# A minibinder against an MPN domain-containing protein

The starting design is a 63-residue minibinder that lays its β-strands across a helix and neighbouring loops of the target, an MPN domain-containing protein from unclassified Candidatus Omnitrophota.

Target sequence: MITQIIIPNEIQEKIIAHCLKNYPKEACGILAGKGGQAEIIYPLINISENPELCYLIDAKEQLKVFKEIRAKSLEITAIYHSHTHTEAYPSAKDLELAFYPDSFYVIVTLADKNKPKIRAFKIIEGKIKELNIKEKETNG

Starting design: MEKKFLAFFLKKNSNEFYIYVISEKKAEKLIKANPNVTEDEEDGGEEYYFEDGDYDVYIVELR

Structure prediction before any mutation:
Amino acid sequence: MITQIIIPNEIQEKIIAHCLKNYPKEACGILAGKGGQAEIIYPLINISENPELCYLIDAKEQLKVFKEIRAKSLEITAIYHSHTHTEAYPSAKDLELAFYPDSFYVIVTLADKNKPKIRAFKIIEGKIKELNIKEKETNG
Amino acid sequence: MEKKFLAFFLKKNSNEFYIYVISEKKAEKLIKANPNVTEDEEDGGEEYYFEDGDYDVYIVELR
């Protein structure tokens, strides 16, 4: 069972930059890679009717991005989004949107825009497990 | 091991949708039950499309 997600610092910076650029609206996107390691970021458009409180990624956009990921022989590593006013923890709405049980869910909080925080979770059948984020695979 | 698929159910004329990860056996059952399946094979795997009532259904191979 994978207990950590690897997100290189460059990708973490891109996630946070995307989230800050969209403030006060929630940003969202997809990370792709292999073996729990993110390699590519797909920033996407939040189409929620209440974008400051919720995110929603269009279904055809998800299908399109998934096909691009598959064509690269990669897999979805994570779905990410931001919270602009609350902590980086899955809300009830976030649980409803967790369609990919094998994916990590990465949340950035901008409750303090000067100190963004990033957390990662697995969400399986409504159960939340927090995981460590590593910048690179550790070889012992 | 066994292939898995993503099933996208897009409600016609709506932003309502559902996405499931399903087994190969379940994908085969869904496809077999629908007589007007469009099959495609693009880079990266199998893809199937059909209509099921109010839904457009896409079944795509997961890697």

The binder's Leu6, Phe8, Leu10, Tyr58, Val60 and Leu62 cover the target helix from Ala59 to Phe66. Its Phe17, Ile19 and Val21 meet the target's Phe99–Pro101 loop, while Glu47 forms a salt bridge with target Lys67.

All structures and binding outcomes here are computational estimates, and none has been measured. Each variant is built from, and compared with, the best design so far, called the reference. Substitutions always refer to the binder.

## Strands 1 and 2 and the loop between them

Asn15→Lys + Phe17→Tyr is predicted to improve binding. In the binder loop, Asn15 has no stable partner, whereas Lys15 reaches target Ile47 and hydrogen-bonds to its backbone. On strand 2, Tyr17 keeps the phenylalanine's contacts with target Leu56, Ala59 and Phe99, and adds hydrogen bonds to Gln62 and the Ile57 backbone, as its hydroxyl allows. Either substitution could be responsible, and both enter the reference.

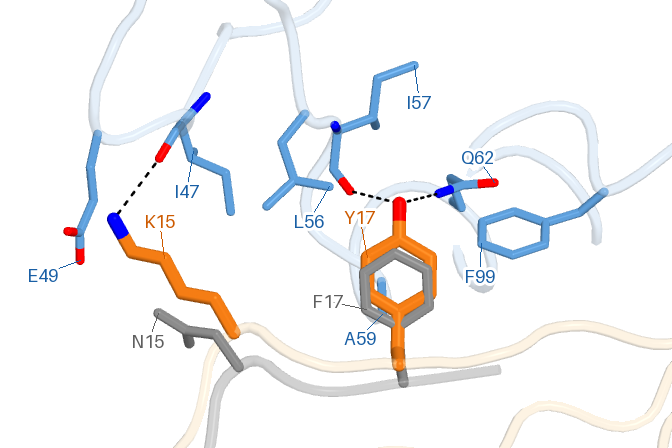
Asn15→Lys + Phe17→Tyr near target Ile47, Ile57, Gln62 and Phe99, with old side chains in gray, new ones in orange and target residues in blue. The close-ups each come from a single predicted structure, whose polar contacts are dashed; the discussion ignores those that don't recur across predictions.

Phe8→Leu, on strand 1, is predicted to impair binding severely. Phe8 lies against target Gln62 and Leu63, while leucine touches Ala59 and Leu63. Binder Val60 also loses target Phe66, and a new salt bridge from binder Lys4 to target Asp102 does not compensate. The phenyl ring probably fills this spot better than the smaller, branched side chain.

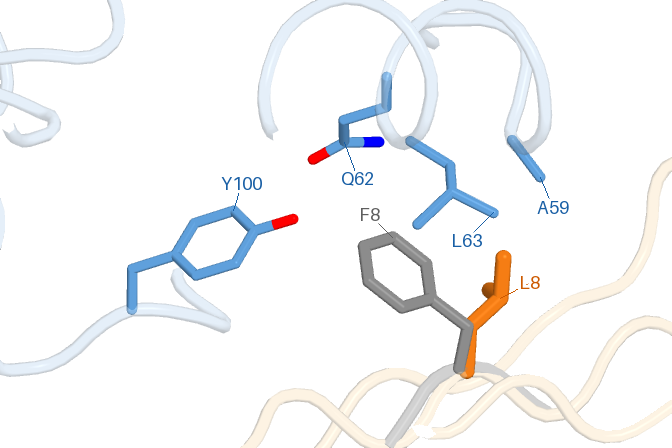
Phe8→Leu beside target Ala59, Gln62 and Leu63.

With Tyr17→Trp + Glu61→Asp, predicted binding is greatly impaired, and the binder cannot be placed reliably. Tryptophan is bulkier than Tyr17 and lacks its hydroxyl, so it may fit poorly near target Ile57 and Gln62. Glu61, on strand 5, bonds to target Arg70 through the backbone, which aspartate could also do, but neither effect is isolated.

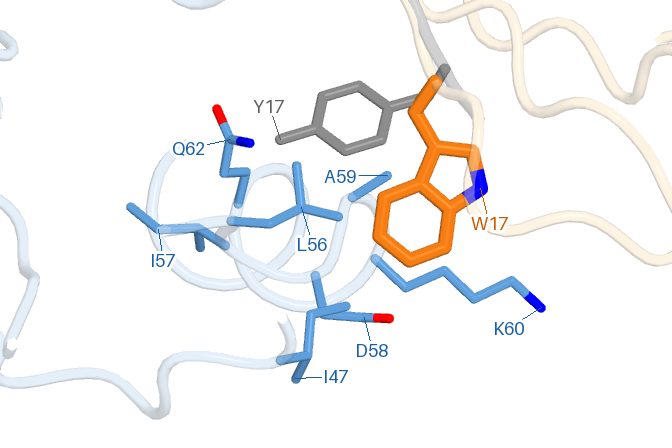
Tyr17→Trp laid onto the earlier design's pose, near target Leu56, Ile57, Ala59 and Gln62.

Leu6→Tyr + Tyr18→Leu is also predicted to impair binding heavily, leaving the pose uncertain. Leu6, on strand 1, sits against target Phe66 and Tyr100, where a larger, more polar ring may be crowded. Tyr18, on strand 2, only grazes target Phe99, so its replacement might instead affect the binder's fold.

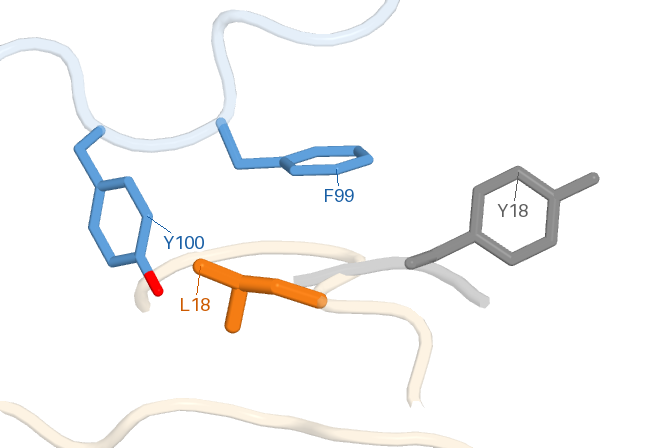
Tyr18→Leu laid onto the earlier design's pose, beside target Phe99 and Tyr100.

## Along the target helix

For Glu42→Lys + Tyr58→Met, the prediction is sharply impaired binding, without a dependable pose. Glu42, on strand 3, is just within reach of target Lys67, so lysine would bring like charges together. Methionine removes the strand 5 ring that rests on target Leu63. Either could account for the loss.

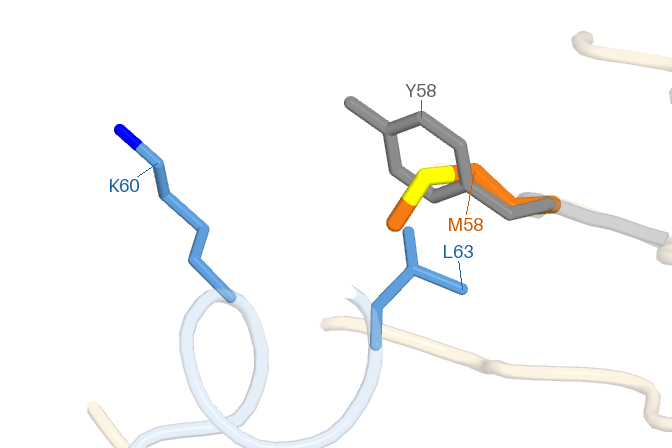
Tyr58→Met beside target Lys60 and Leu63.

Gly45→Tyr is predicted to improve binding. This strand 4 glycine scarcely meets target Arg70, whereas tyrosine lies against it, and binder Glu42 gains a salt bridge to target Lys67. An aromatic face is a good partner for arginine's flat, charged end, which may explain the gain. Tyr45 joins the reference.

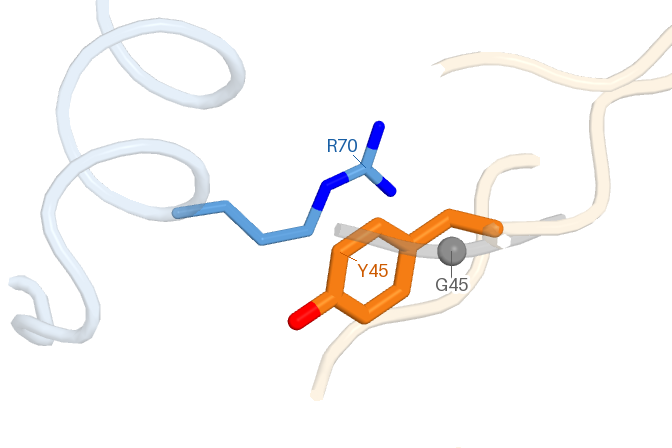
Gly45→Tyr beside target Arg70.

Leu10→Ile + Leu62→Met is predicted to improve binding, and both are carried forward. On strand 1, Ile10 keeps target Ala59 but gives up the leucine's contact with Lys60. In the terminal loop, Met62 touches target Phe66 just as leucine does. The contacts do not explain the gain.

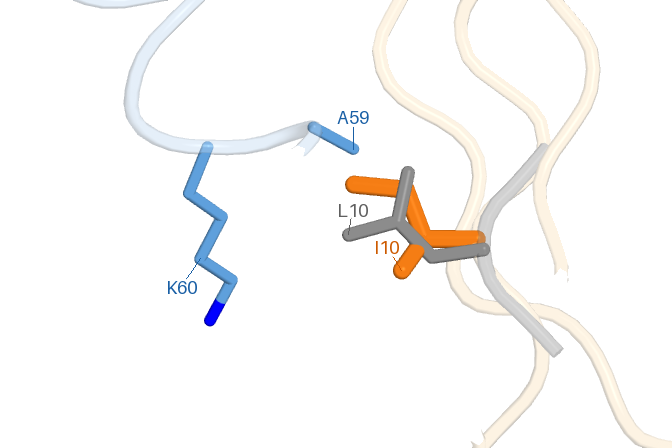
Leu10→Ile beside target Ala59 and Lys60.

Glu42→Tyr + Glu47→Met is predicted to impair binding drastically, and no trustworthy pose emerges. In the reference, Glu47 on strand 4 forms salt bridges with target Lys67 and Arg70, with Glu42 close by. Removing both acids probably leaves this positive patch without a charge partner.

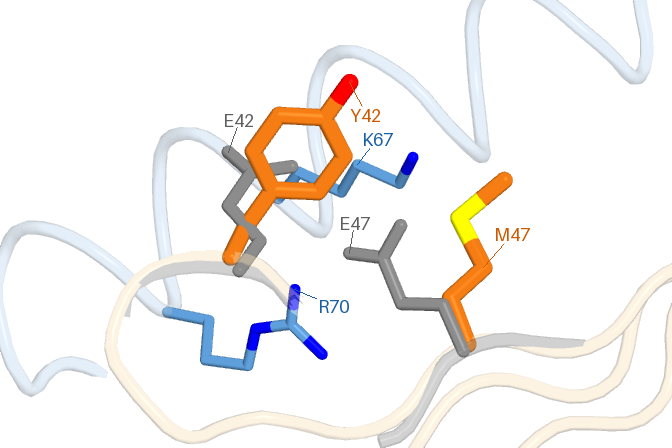
Glu42→Tyr + Glu47→Met laid onto the earlier design's pose, near target Lys67 and Arg70.

Tyr45→Ile is predicted to impair binding. Isoleucine still touches target Arg70, and binder Tyr58 even gains a hydrogen bond to target Lys60. Contact alone seems insufficient at position 45, where a flat ring probably suits arginine better than a branched aliphatic group.

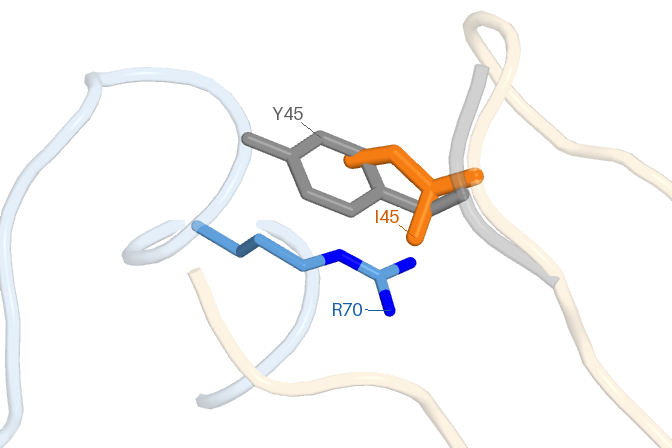
Tyr45→Ile beside target Arg70.

## The central sheet and its flanks

Phe8→Trp + Tyr17→Leu is predicted to impair binding greatly. Trp8 keeps target Gln62 and Leu63 and extends to Phe66. Leu17 touches target Ala59, Gln62 and Phe99, but loses Leu56, Ile57 and the tyrosine's hydrogen bonds. Binder Lys15 trades target Ile47 for a salt bridge with Glu49, and binder Leu6 loses target Tyr100. New contacts form elsewhere, including a backbone hydrogen bond from binder Ser14 to target Ala59, but apparently cannot replace those lost.

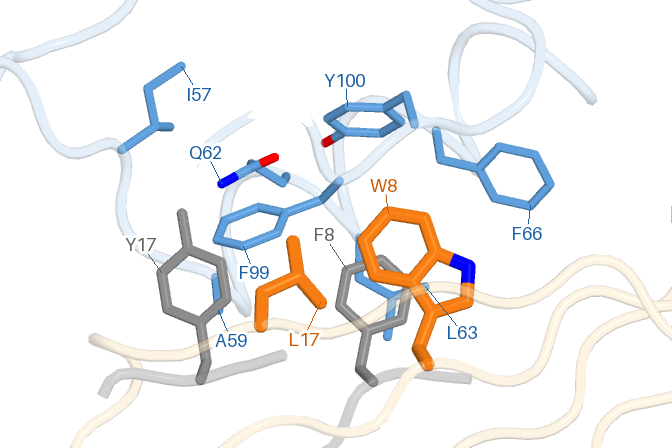
Phe8→Trp + Tyr17→Leu among target Ile57, Gln62, Leu63, Phe66 and Phe99.

Lys4→Arg + Glu61→Ala leaves predicted binding essentially unchanged and is not kept. Arg4, on strand 1, turns a marginal contact with target Asp102 into a salt bridge. Ala61 retains the backbone hydrogen bond to target Arg70, which suggests that the glutamate side chain is dispensable, though opposing effects could cancel.

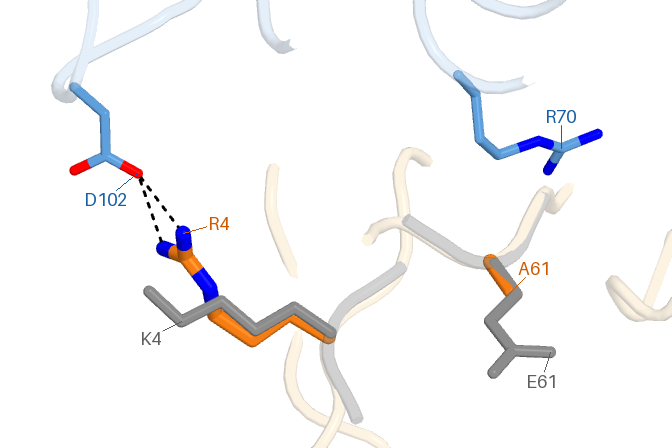
Lys4→Arg + Glu61→Ala near target Asp102 and Arg70.

A large impairment of binding is predicted for Phe8→Trp + Glu61→Asp. Trp8 adds target Ala59 to Gln62 and Leu63, and Asp61 keeps its backbone bond to target Arg70, but binder Glu47 loses its salt bridge to that arginine. Tryptophan may be oversized, or aspartate may suit the strand poorly. Neither is tested alone.

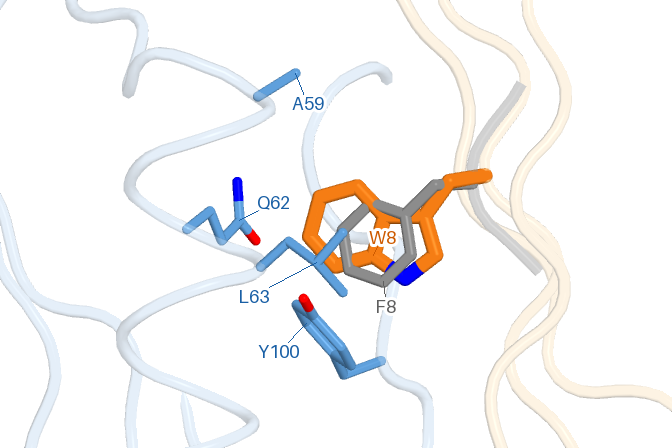
Phe8→Trp beside target Ala59, Gln62 and Leu63.

Tyr58→Glu + Val60→Trp is predicted to impair binding severely, with no settled pose. In the reference, these strand 5 residues cover target Lys60, Leu63 and Phe66. Glutamate would put a charge beside Leu63, and tryptophan may be too large for the valine's space.

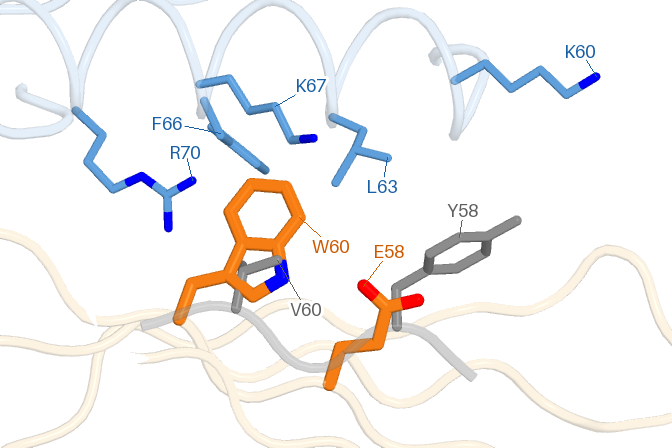
Tyr58→Glu + Val60→Trp near target Lys60, Leu63 and Phe66.

With Ile19→Met + Val60→Asn, the models predict greatly impaired binding. Met19, on strand 2, keeps target Phe99 and Tyr100 and adds Gln62. Asn60 stays beside target Phe66 but loses Leu63. A polar amide on this hydrophobic surface is a plausible cause, although methionine may share the cost.

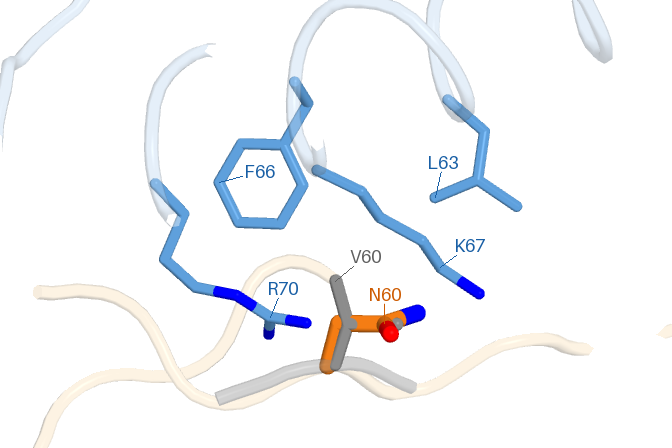
Val60→Asn beside target Leu63 and Phe66.

Lys15→Asn + Tyr17→Leu is predicted to impair binding heavily. Asn15 still touches target Ile47, but loses the backbone hydrogen bond and the contact with Glu49. Of the tyrosine's target partners, Leu17 retains only Ala59. Both Leu17 variants lose the hydrogen bonds from positions 15 and 17, suggesting that these help anchor the binder.

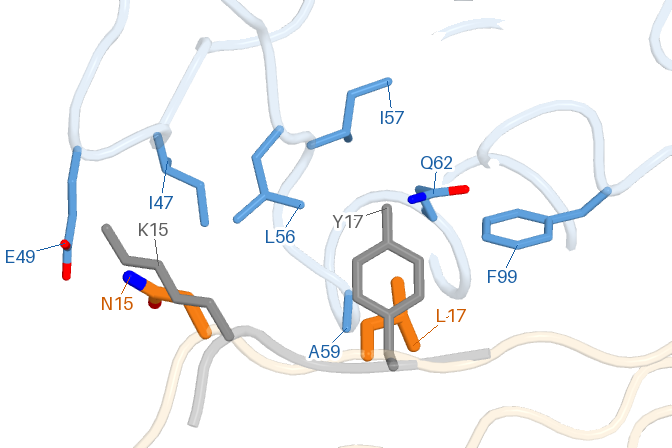
Lys15→Asn + Tyr17→Leu near target Ile47, Glu49, Ile57, Ala59 and Gln62.

## The rim of the interface

Tyr45→Phe + Glu47→Asp makes no appreciable difference to predicted binding, and the reference stands. Phe45 still lies against target Arg70, and Asp47 keeps the salt bridges to Lys67 and Arg70. The ring and the negative charge appear to matter more than the hydroxyl or the acid's length.

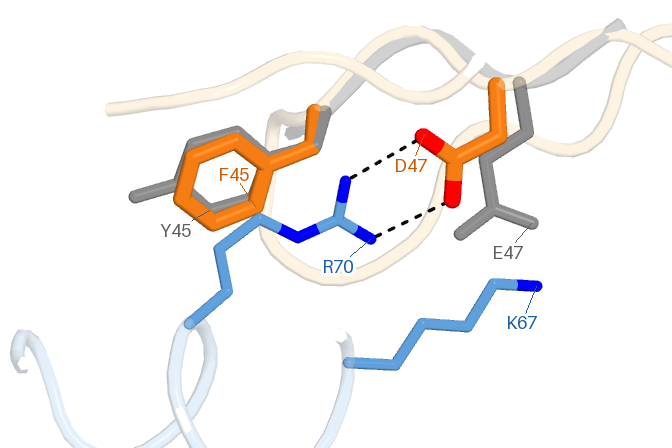
Tyr45→Phe + Glu47→Asp beside target Lys67 and Arg70.

Lys4→Arg + Arg63→Asn is predicted to improve binding, and both enter the reference. Arg4 again forms a salt bridge with target Asp102. At the binder's C-terminus, Asn63 gives up the arginine's salt bridge to target Glu75, instead resting against Arg70 and hydrogen-bonding to the Leu74 backbone. The earlier Arg4 variant shows no gain, which points toward Asn63 without isolating it.

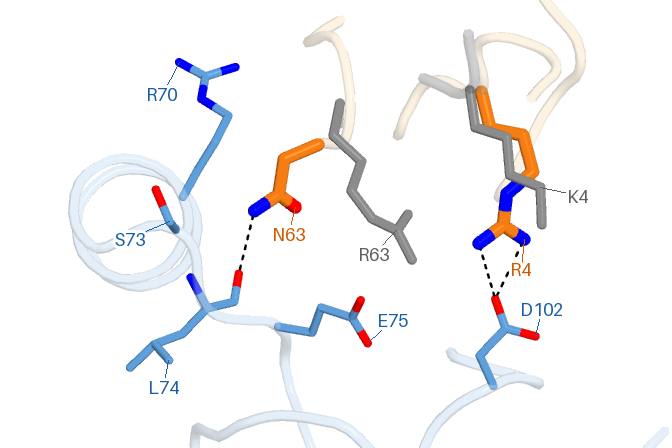
Lys4→Arg + Arg63→Asn near target Arg70, Leu74, Glu75 and Asp102.

Val21→Trp, on strand 2, is predicted to impair binding severely. Valine touches target Pro101, whereas tryptophan reaches Ile76 instead. Despite some new contacts elsewhere, binder Leu6, Ile19 and Val60 lose target Tyr100, Phe99 and Phe66, respectively. The large ring probably shifts the sheet out of its close fit.

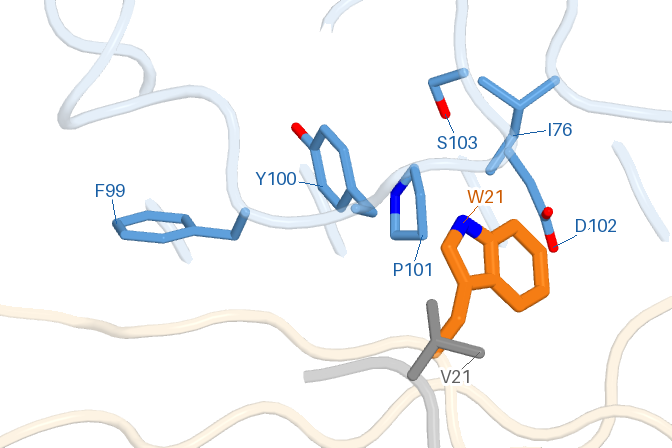
Val21→Trp near target Ile76, Tyr100 and Pro101.

## The complete interface

The best design carries Lys4→Arg + Leu10→Ile + Asn15→Lys + Phe17→Tyr + Gly45→Tyr + Leu62→Met + Arg63→Asn. Together these are predicted to improve binding greatly over the start, and the interface is modelled with confidence.

Final design: MEKRFLAFFIKKNSKEYYIYVISEKKAEKLIKANPNVTEDEEDGYEEYYFEDGDYDVYIVEMN

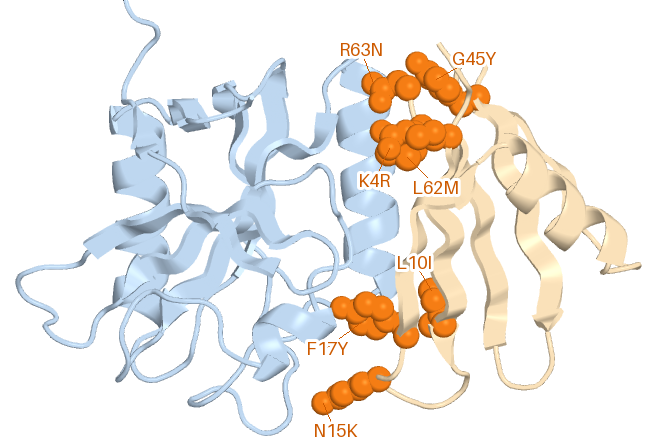
The whole final complex, with the target in pale blue, the binder in pale orange and side chains that differ from the start as orange spheres.

The predictions favor a closely fitted hydrophobic centre. Binder Leu6, Phe8, Ile10, Tyr58, Val60 and Met62 cover the target helix, while Ile19 and Val21 meet the target's Phe99–Pro101 loop. Single substitutions support a phenyl ring over leucine at position 8 and a compact side chain at 21.

Around that centre, the models favor Tyr17 and Lys15, which hydrogen-bond to the target backbone at Ile57 and Ile47. The target's Lys67 and Arg70 are best met by an aromatic ring at binder position 45 and an acid at 47, with Glu42 nearby. Arg4 and Asn63 are favored together at the rim, while position 61 seems to act mainly through its backbone.

The predictions argue against tryptophan at binder position 21. Paired substitutions, which are less conclusive, also argue against tryptophan at 8, 17 or 60, leucine at 17, aspartate at 61, tyrosine at 6, a polar residue at 60, and removing the ring at 58 or the acids facing the target's Lys67 and Arg70.